A nanobody against a Flavobacterium carboxypeptidase-like regulatory domain

A phenylalanine on one of the target's strands is the landmark of this site, offering an aromatic ring beside a run of small, mostly polar residues. The target is a carboxypeptidase-like regulatory domain-containing protein from Flavobacterium sp., and the binder is a nanobody of 119 residues.

Target sequence: MRFNQFILGLLFTIIGTSVVNAQTIKGIVTDENGQGLAFSNVVDKATSNGVTTDAKGNFEIKVGGFPATLIAKYVGYQNKTIEVTNATEAIVFKLDTNNSLDEVVVTGNRSKVRMY

Starting binder: EVQLVESGGGLVQPGGSLRLSCAASGRTFSLDQYGWFRQAPGQEREFVALIYVSDGSTDYSDSAKGRFTISRDNAKNTVYLQMNSLKPEDTGVYFCAAPDKYDPRDVYWGQGTQVTVSS

Predicted structure:
């Protein structure tokens, strides 16, 4: 049907232009004193994608859309979860030291990241 | 699987020097940066230095700048921390760490090497 091919082409163009672009969330992971925590993990819960913080504790993570649930992890600290509804402000994860016995430090590859 | 093994720790007088080594083995192609961290008794692990594999660029904590130098021997998959002008506050267990480039949820840690700076 010749008319439908032009309409389908326009619809594909419209659909393509409305595809949600990946959003970049910027932030920092810090201790209780505001000092950046290098080599922390920031993970998007929905996708399990993650990044590692730099020397100053800064991170940039791409998410597929909002709201996005981010989890920050660092060895010796409690995990912290933040729900991010937009990318207009930098996110601050201020972690508290782990005072719980349920923190498990496991050698090897199996759980070292997910528990730190 | 990646293993990081630190060595070169010991007892040294204030003002002295030590060179730490971190030997990496296993899937080392997945590592694009290495860091040194330290932990004093009763304190949390703190960042000391890092090096990027791709261009050799480095970054240092304020306490390490000017005294410590991180370097890497690409042929040996070994990272070094040259520590000069050591002070008693540098005492602690020194850890090598490396994030996995392909699974950023993984950060590999060594078991640590003790550095004691004491007169």
């Amino acid at each position: 049907m010749r008319f439908n091919q032009f309409i389908l082409g326009l619809l594909f163009t419209i659909i393509g232009t409305s595809v949600v672009n990946a959003q970049t969330i910027k932030g920092i992971v810090t201790d209780e004193n505001g000092q950046g925590l290098a080599f922390s993990n920031v993970v998007d819960k929905a996708t399990s994608n993650g990044v590692t913080t730099d020397a100053k504790g800064n991170f940039e993570i791409k998410v597929g859309g909002f709201p996005a649930t981010l989890i920050a992890k660092y060895v010796g600290y409690q995990n912290k979860t933040i729900e991010v509804t937009n990318a207009t402000e930098a996110i601050v994860f201020k972690l508290d030291t782990n005072n719980s016995l349920d923190e498990v430090v496991v050698t090897g590859n199996r759980s070292k990241v997910r528990m730190y | 699987e990646v293993q990081l093994v630190e060595s070169g720790g010991g007892l040294v007088q204030p003002g002295g020097s030590l060179r730490l080594s971190c030997a990496a083995s296993g899937r080392t192609f997945s590592l694009d940066q290495y860091g040194w961290f330290r932990q004093a008794p009763g304190q949390e692990r703190e960042f000391v230095a890092l090096i990027y594999v791709s261009d050799g660029s480095t970054d240092y904590s304020d306490s390490a700048k000017g005294r410590f130098t991180i370097s890497r021997d690409n042929a040996k998959n070994t990272v070094y921390l040259q520590m000069n002008s050591l002070k008693p506050e540098d005492t602690g267990v020194y850890f090598c760490a490396a994030p996995d480039k392909y699974d950023p949820r993984d950060v590999y840690w060594g078991q640590g090497t003790q550095v004691t700076v004491s007169s």

All structures and effects of mutations here come from prediction, not measurement. Numbering runs sequentially along each chain, without an antibody scheme. Each step mutates the template, the best binder so far.

At the start, the target's Phe39 lies against the binder's Gln33 (CDR1), Phe37 (framework), Leu50 (CDR2), and Ala97 and Pro99 (CDR3). CDR3 also reaches the target's Asn41, Val43 and Gly50 to Thr52, while framework residues meet its Ala38, Ala55, Val75, Tyr77 and Thr97.

The first step puts histidine in place of Arg105 and proline in place of Asp106, both in CDR3, and is predicted to strengthen binding. Arg105 rests on the target's Val43. In a shifted pose, His105 instead lies along the target's Gly50 and Val51, hydrogen bonding to the Gly50 backbone and, through its own backbone, to Asn41 and Thr52. Pro106 only grazes the target's Asn41, though it may stiffen the loop. Their effects cannot be separated, and both enter the template.

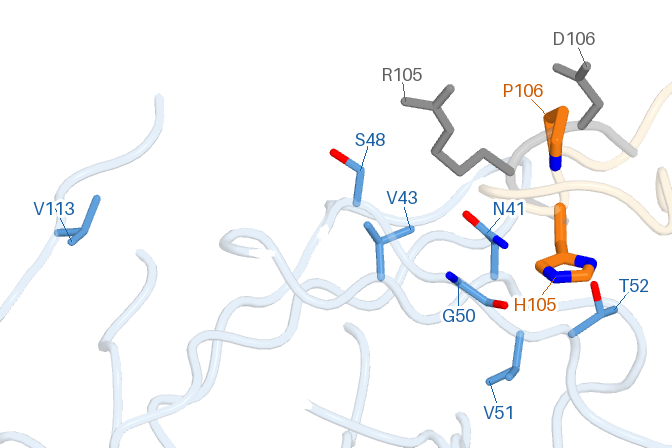
His105 and Pro106 near the target's Asn41, Gly50, Val51 and Thr52, with old side chains gray, new ones orange and target residues blue. Dashes in these pictures mark polar contacts in a single prediction; a bond that most other predictions lack is treated as absent in the text.

With methionine in place of Ala97, leucine in place of Ala98, and tyrosine in place of both Asp103 and His105, the complex seems far more loosely bound. No reliable pose emerges. Both alanines sit by the target's Phe39, where larger side chains may not fit, and the histidine's hydrogen bond to the target's Gly50 is also at stake. The template stays.

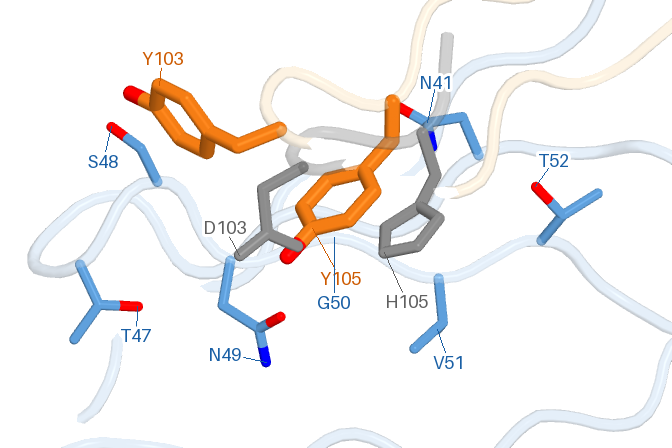
Tyr103 and Tyr105, laid onto the template's pose, near the target's Asn41 and Asn49 to Thr52.

Owing to methionine in place of Gln33, alanine in place of both Pro99 and Pro104, and arginine back in place of His105, the modelled complex strengthens. Met33 keeps the target's Phe39 and also reaches Thr52, Ala99 retains the proline's contacts, and Ala104 settles on the target's Val43. Arg105 keeps only the backbone bond to the target's Asn41. The pose shifts, and the backbones of the binder's Asp100 and Lys101 now bond to the target's Thr52, and that of Asp103 to Gly50. Removing the prolines may free CDR3 to pair with this strand. All four mutations carry forward.

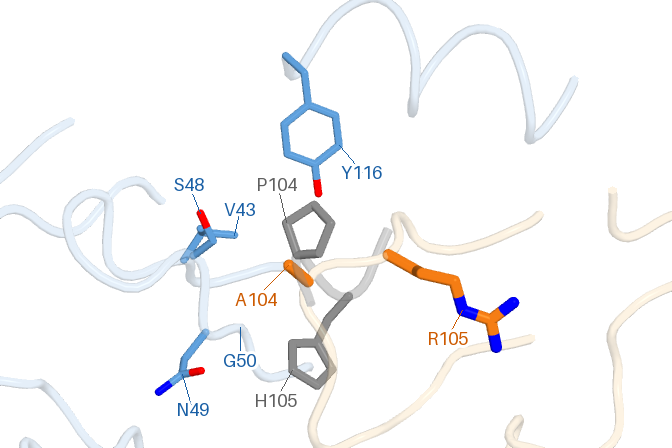
Ala104 and Arg105, with the old binder laid onto the new pose, near the target's Val43 and Ser48 to Gly50.

For the variant with tryptophan in place of Ala99, isoleucine in place of Arg105, and tyrosine in place of both Lys101 and Pro106, we'd expect much weaker binding than the template's. Its placement is uncertain, and it is dropped. Ala99 lies against the target's Phe39 and Thr52, so an indole there could crowd the interface, though any of the four may be responsible.

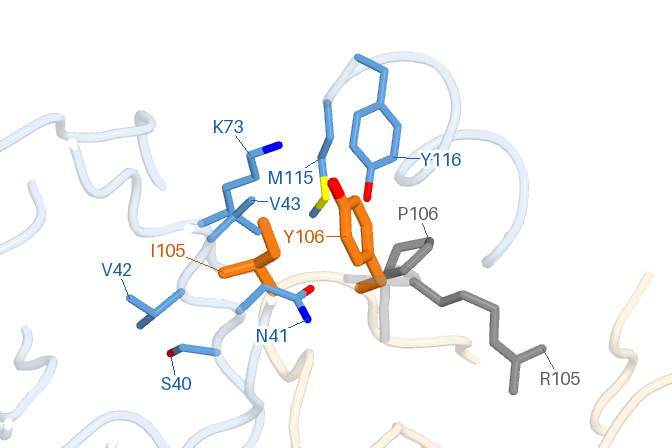
Ile105 and Tyr106, laid onto the template's pose, near the target's Ser40 to Val43.

Modeling suggests that, with alanine in place of Leu50 and aspartate in place of Tyr102, the binder loses much of its affinity. Ala50 still meets the target's Phe39 but no longer Ala55. Tyr102 rests on the target's Val51, which the short, charged aspartate only brushes. Both mutations remove nonpolar surface, a plausible cost, and neither is kept.

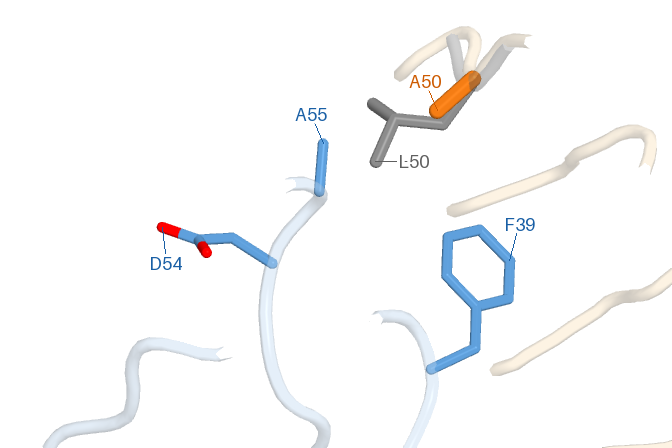
Alanine in place of Leu50, beside the target's Phe39, Asp54 and Ala55.

Arginine in place of Tyr34, together with leucine in place of Asp100, likely leaves complex formation about the same. Either residue at 34 only skims the target's Phe39. Position 100 bonds to the target's Thr52 through its backbone, which leucine supplies just as aspartate does. The template is unchanged.

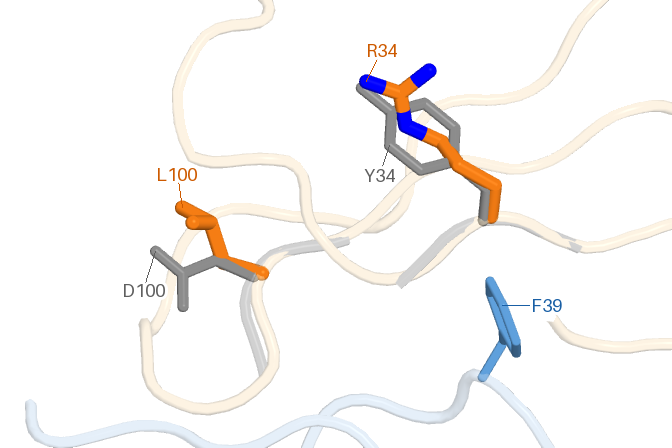
Arg34 and Leu100, shown with the target's Phe39.

In the next step, methionine in place of Leu50 and valine in place of Tyr102 are predicted to weaken binding. Met50 preserves the contacts with the target's Phe39 and Ala55, but Val102 leaves Val51 and only grazes Gly50. The binder's Arg105 also loses its bond to the target's Asn41. The missing ring is the likelier cause, and the pair is set aside.

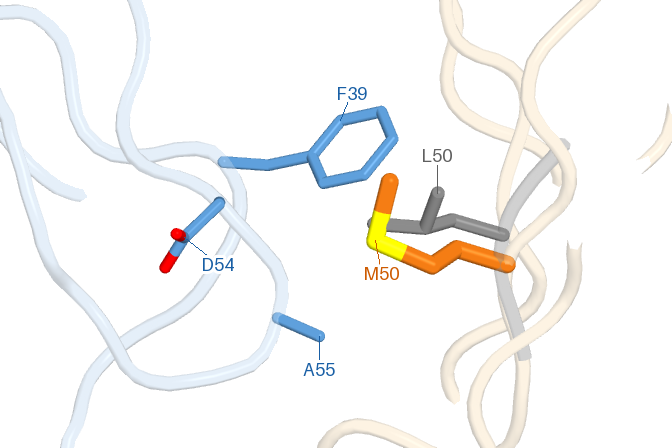
Methionine in place of Leu50, beside the target's Phe39, Asp54 and Ala55.

With histidine in place of Met33, arginine in place of Tyr52, phenylalanine in place of Ala98 and glutamate in place of Val107, the complex seems far looser. It has no dependable pose and is discarded. Met33 and Val107 both lie on the target's Phe39, and a polar ring and a carboxylate would be poor substitutes there, although no single mutation can be blamed.

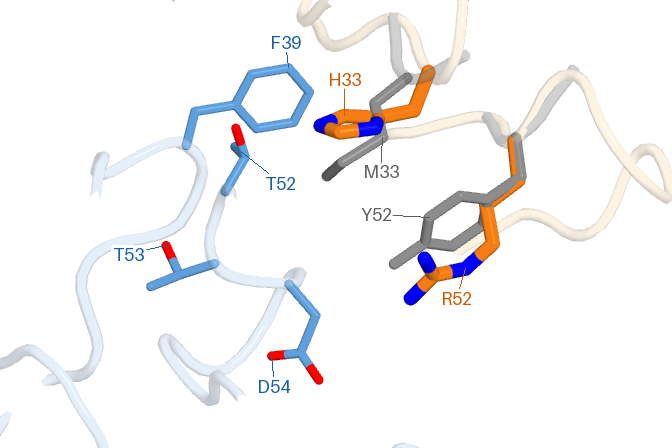
His33 and Arg52, laid onto the template's pose, near the target's Phe39 and Thr52 to Asp54.

Owing to leucine in place of Ala99 and threonine in place of Tyr108, the modelled complex weakens sharply. The binder finds no settled position, so the template stands. Tyr108 has no lasting contact with the target, which points to crowding at 99, against the target's Phe39 and Thr52. An effect on the loop's own shape remains possible.

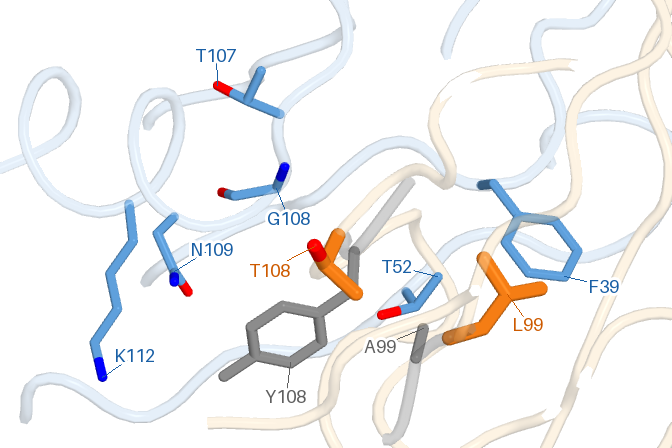
Leu99 and Thr108, laid onto the template's pose, with target residues including Phe39, Thr52 and Lys112.

For the variant with arginine in place of Tyr52 and glutamine in place of Asp103, we'd expect weaker binding than the template's. Arg52, like the tyrosine, hardly meets the target's Asp54, and no salt bridge appears. Gln103 leans on the target's Asn49 instead of pairing with Gly50, and the backbone bonds from the binder's Asp100 and Lys101 to the target's Thr52 vanish. The loop appears to slip off the strand, and the variant is dropped.

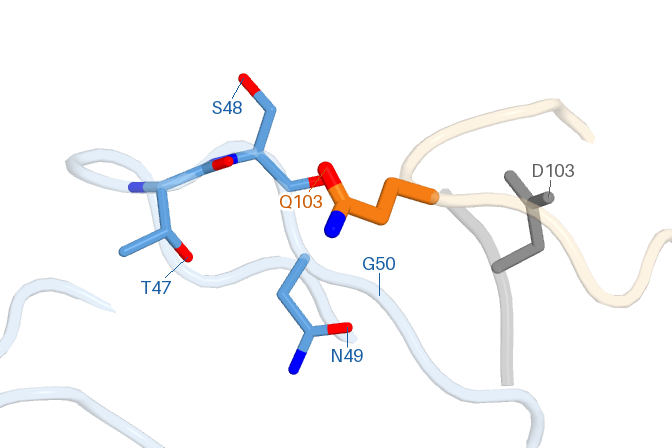
Glutamine in place of Asp103, beside the target's Thr47 to Gly50.

Modeling suggests that, with alanine in place of Gly35, glycine in place of Ala97, glutamine in place of Pro106 and tyrosine in place of Val107, the binder loses a great deal of affinity. No pose can be trusted, and nothing is kept. Positions 35, 97 and 107 all border the target's Phe39, so resizing them together may spoil the fit around its ring.

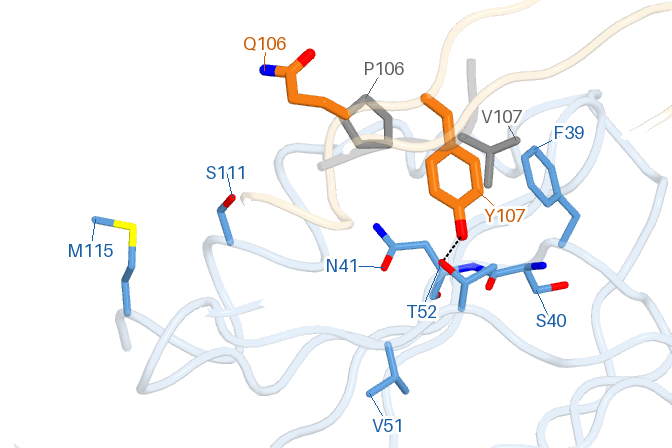
Gln106 and Tyr107 near the target's Phe39 to Asn41, Val51 and Thr52.

Serine in place of Asp55, in CDR2, together with tyrosine in place of Asp100, likely favors complex formation. Neither residue at 55 holds a contact with the target, and Tyr100 keeps the same backbone bond to the target's Thr52. Elsewhere, the binder's Phe37 gains the target's Tyr74. The contacts at the mutated positions do not explain the improvement. Both mutations join the template.

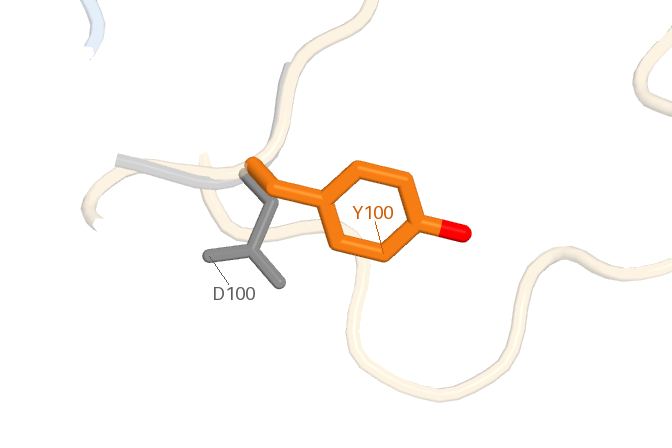
Tyrosine in place of Asp100, with no target residue close enough to be drawn.

Phenylalanine in place of Asp103 and leucine in place of Val107 are predicted to weaken binding greatly. Phe103 still pairs with the target's Gly50, and Leu107 still meets Phe39. The losses lie in the framework, where Phe37 leaves the target's Ala38 and Tyr74, and Arg45 leaves its Val75. The longer leucine may prop the surfaces apart. The template stays.

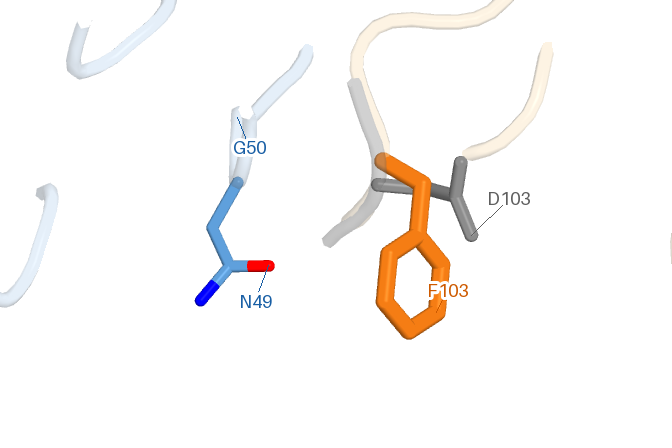
Phenylalanine in place of Asp103, beside the target's Asn49 and Gly50.

With threonine in place of Gly35 and valine in place of Tyr102, the complex seems much more loosely bound. It lacks a credible pose and is rejected. Val102 still allows a pose when paired with Met50, so suspicion also falls on Thr35, which adds a branched side chain near the target's Phe39.

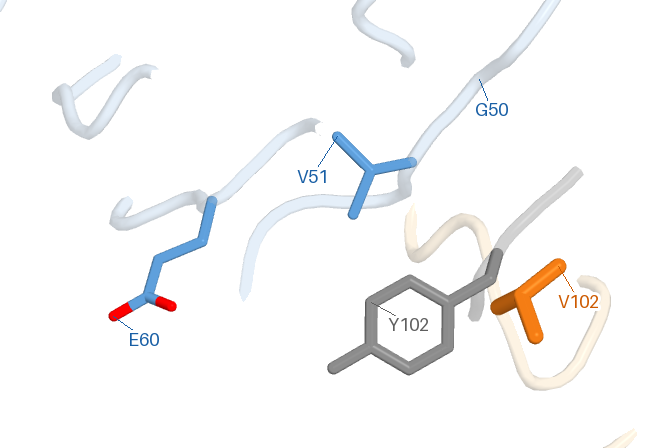
Val102, laid onto the template's pose, near the target's Gly50, Val51 and Glu60.

Owing to glycine in place of Tyr102 and leucine in place of Val107, the modelled complex weakens considerably. The pose shifts, with Gly102 trading the contact on the target's Val51 for a backbone bond to Gly50, and Leu107 reaching the target's Ser40 as well as Phe39. As in the earlier Leu107 variant, the framework loses the target's Tyr74 and Val75, and here Thr97 too. Neither mutation is retained.

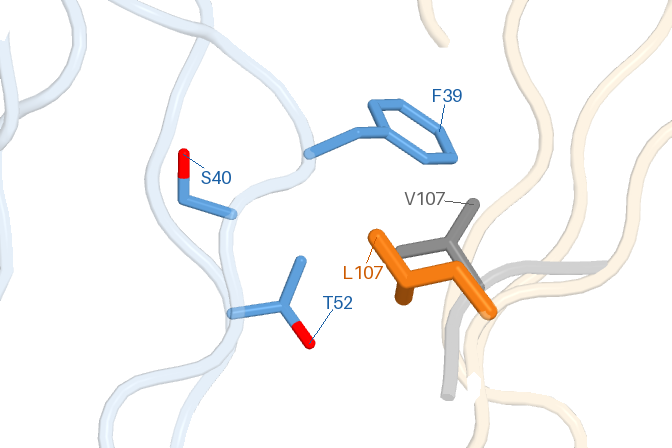
Leucine in place of Val107, with the old binder laid onto the new pose, near the target's Phe39, Ser40 and Thr52.

For the variant with phenylalanine in place of Leu50 and asparagine in place of Tyr102, we'd expect far weaker binding than the template's. Phe50 keeps the target's Phe39 and Ala55, but Asn102 only skims Gly50 and Val51. A new salt bridge from the binder's Asp59 to the target's Lys56 evidently cannot offset the losses, which include the target's Tyr74 and Thr97 and a hydrogen bond to its Thr52. The template stands.

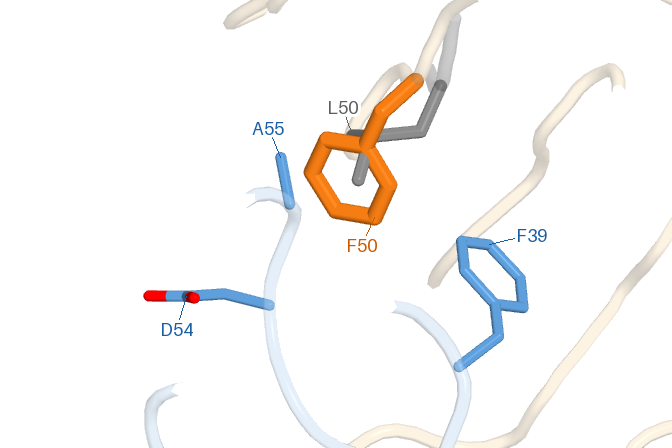
Phenylalanine in place of Leu50, beside the target's Phe39, Asp54 and Ala55.

Modeling suggests that, with arginine in place of Gly35 and threonine in place of Asp103, the binder loses much of its affinity. No convincing pose forms, and the pair is dropped. A long, charged side chain may find no room near the target's Phe39, and threonine could disturb the loop's pairing with the target's Gly50.

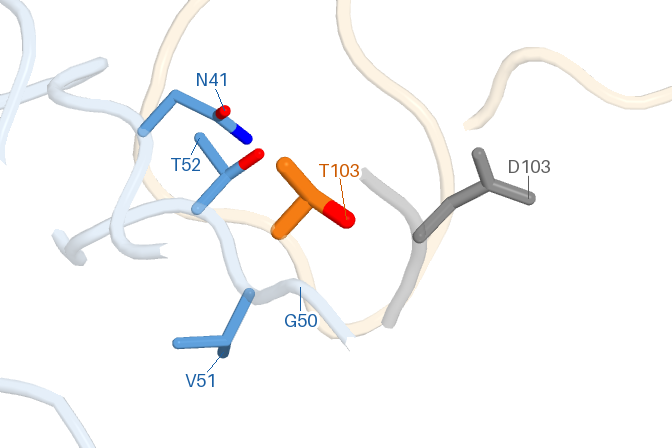
Thr103, laid onto the template's pose, near the target's Asn41 and Gly50 to Thr52.

The best design overall is the template from step twelve, which differs from the start by Met33, Ser55, Ala99, Tyr100, Ala104 and Pro106. Its modelled interface is confident, and it is predicted to bind far better than the starting nanobody.

Final binder: EVQLVESGGGLVQPGGSLRLSCAASGRTFSLDMYGWFRQAPGQEREFVALIYVSSGSTDYSDSAKGRFTISRDNAKNTVYLQMNSLKPEDTGVYFCAAAYKYDARPVYWGQGTQVTVSS

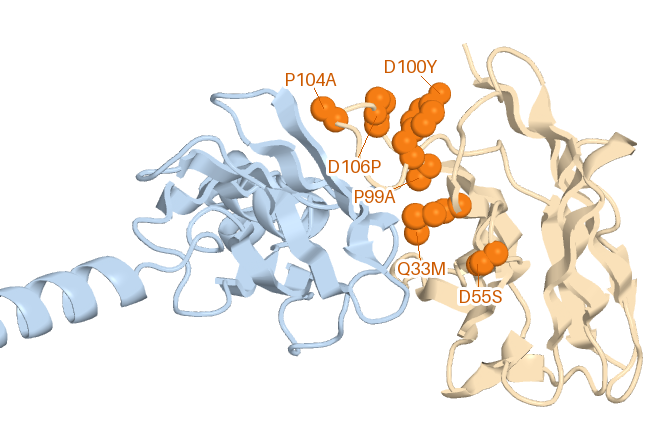
The whole final complex, with the target pale blue, the binder pale orange and side chains that differ from the start as orange spheres.

The predictions favor a close, nonpolar fit around the target's Phe39, made by the binder's Met33, Phe37, Leu50, Ala97, Ala99 and Val107. They favor keeping glycine at 35, small residues at 97 to 99 and valine at 107. Every variant with added bulk at these positions fares much worse, though always alongside other mutations.

They also favor a CDR3 whose backbone, from 100 to 103, follows the target's Gly50 to Thr52, with Tyr102 covering the target's Val51 and Ala104 on its Val43. Position 100 accepts acidic, aliphatic or aromatic side chains, whereas every variant replacing Tyr102 or Asp103 falls behind. Finally, they favor keeping the framework seated, with Phe37, Glu44, Arg45, Phe47 and Trp109 against the target's Ala38, Ala55, Tyr74, Val75, Tyr77 and Thr97. Mutations to avoid are those that crowd the target's Phe39, uncover its Val51 or lift the framework away.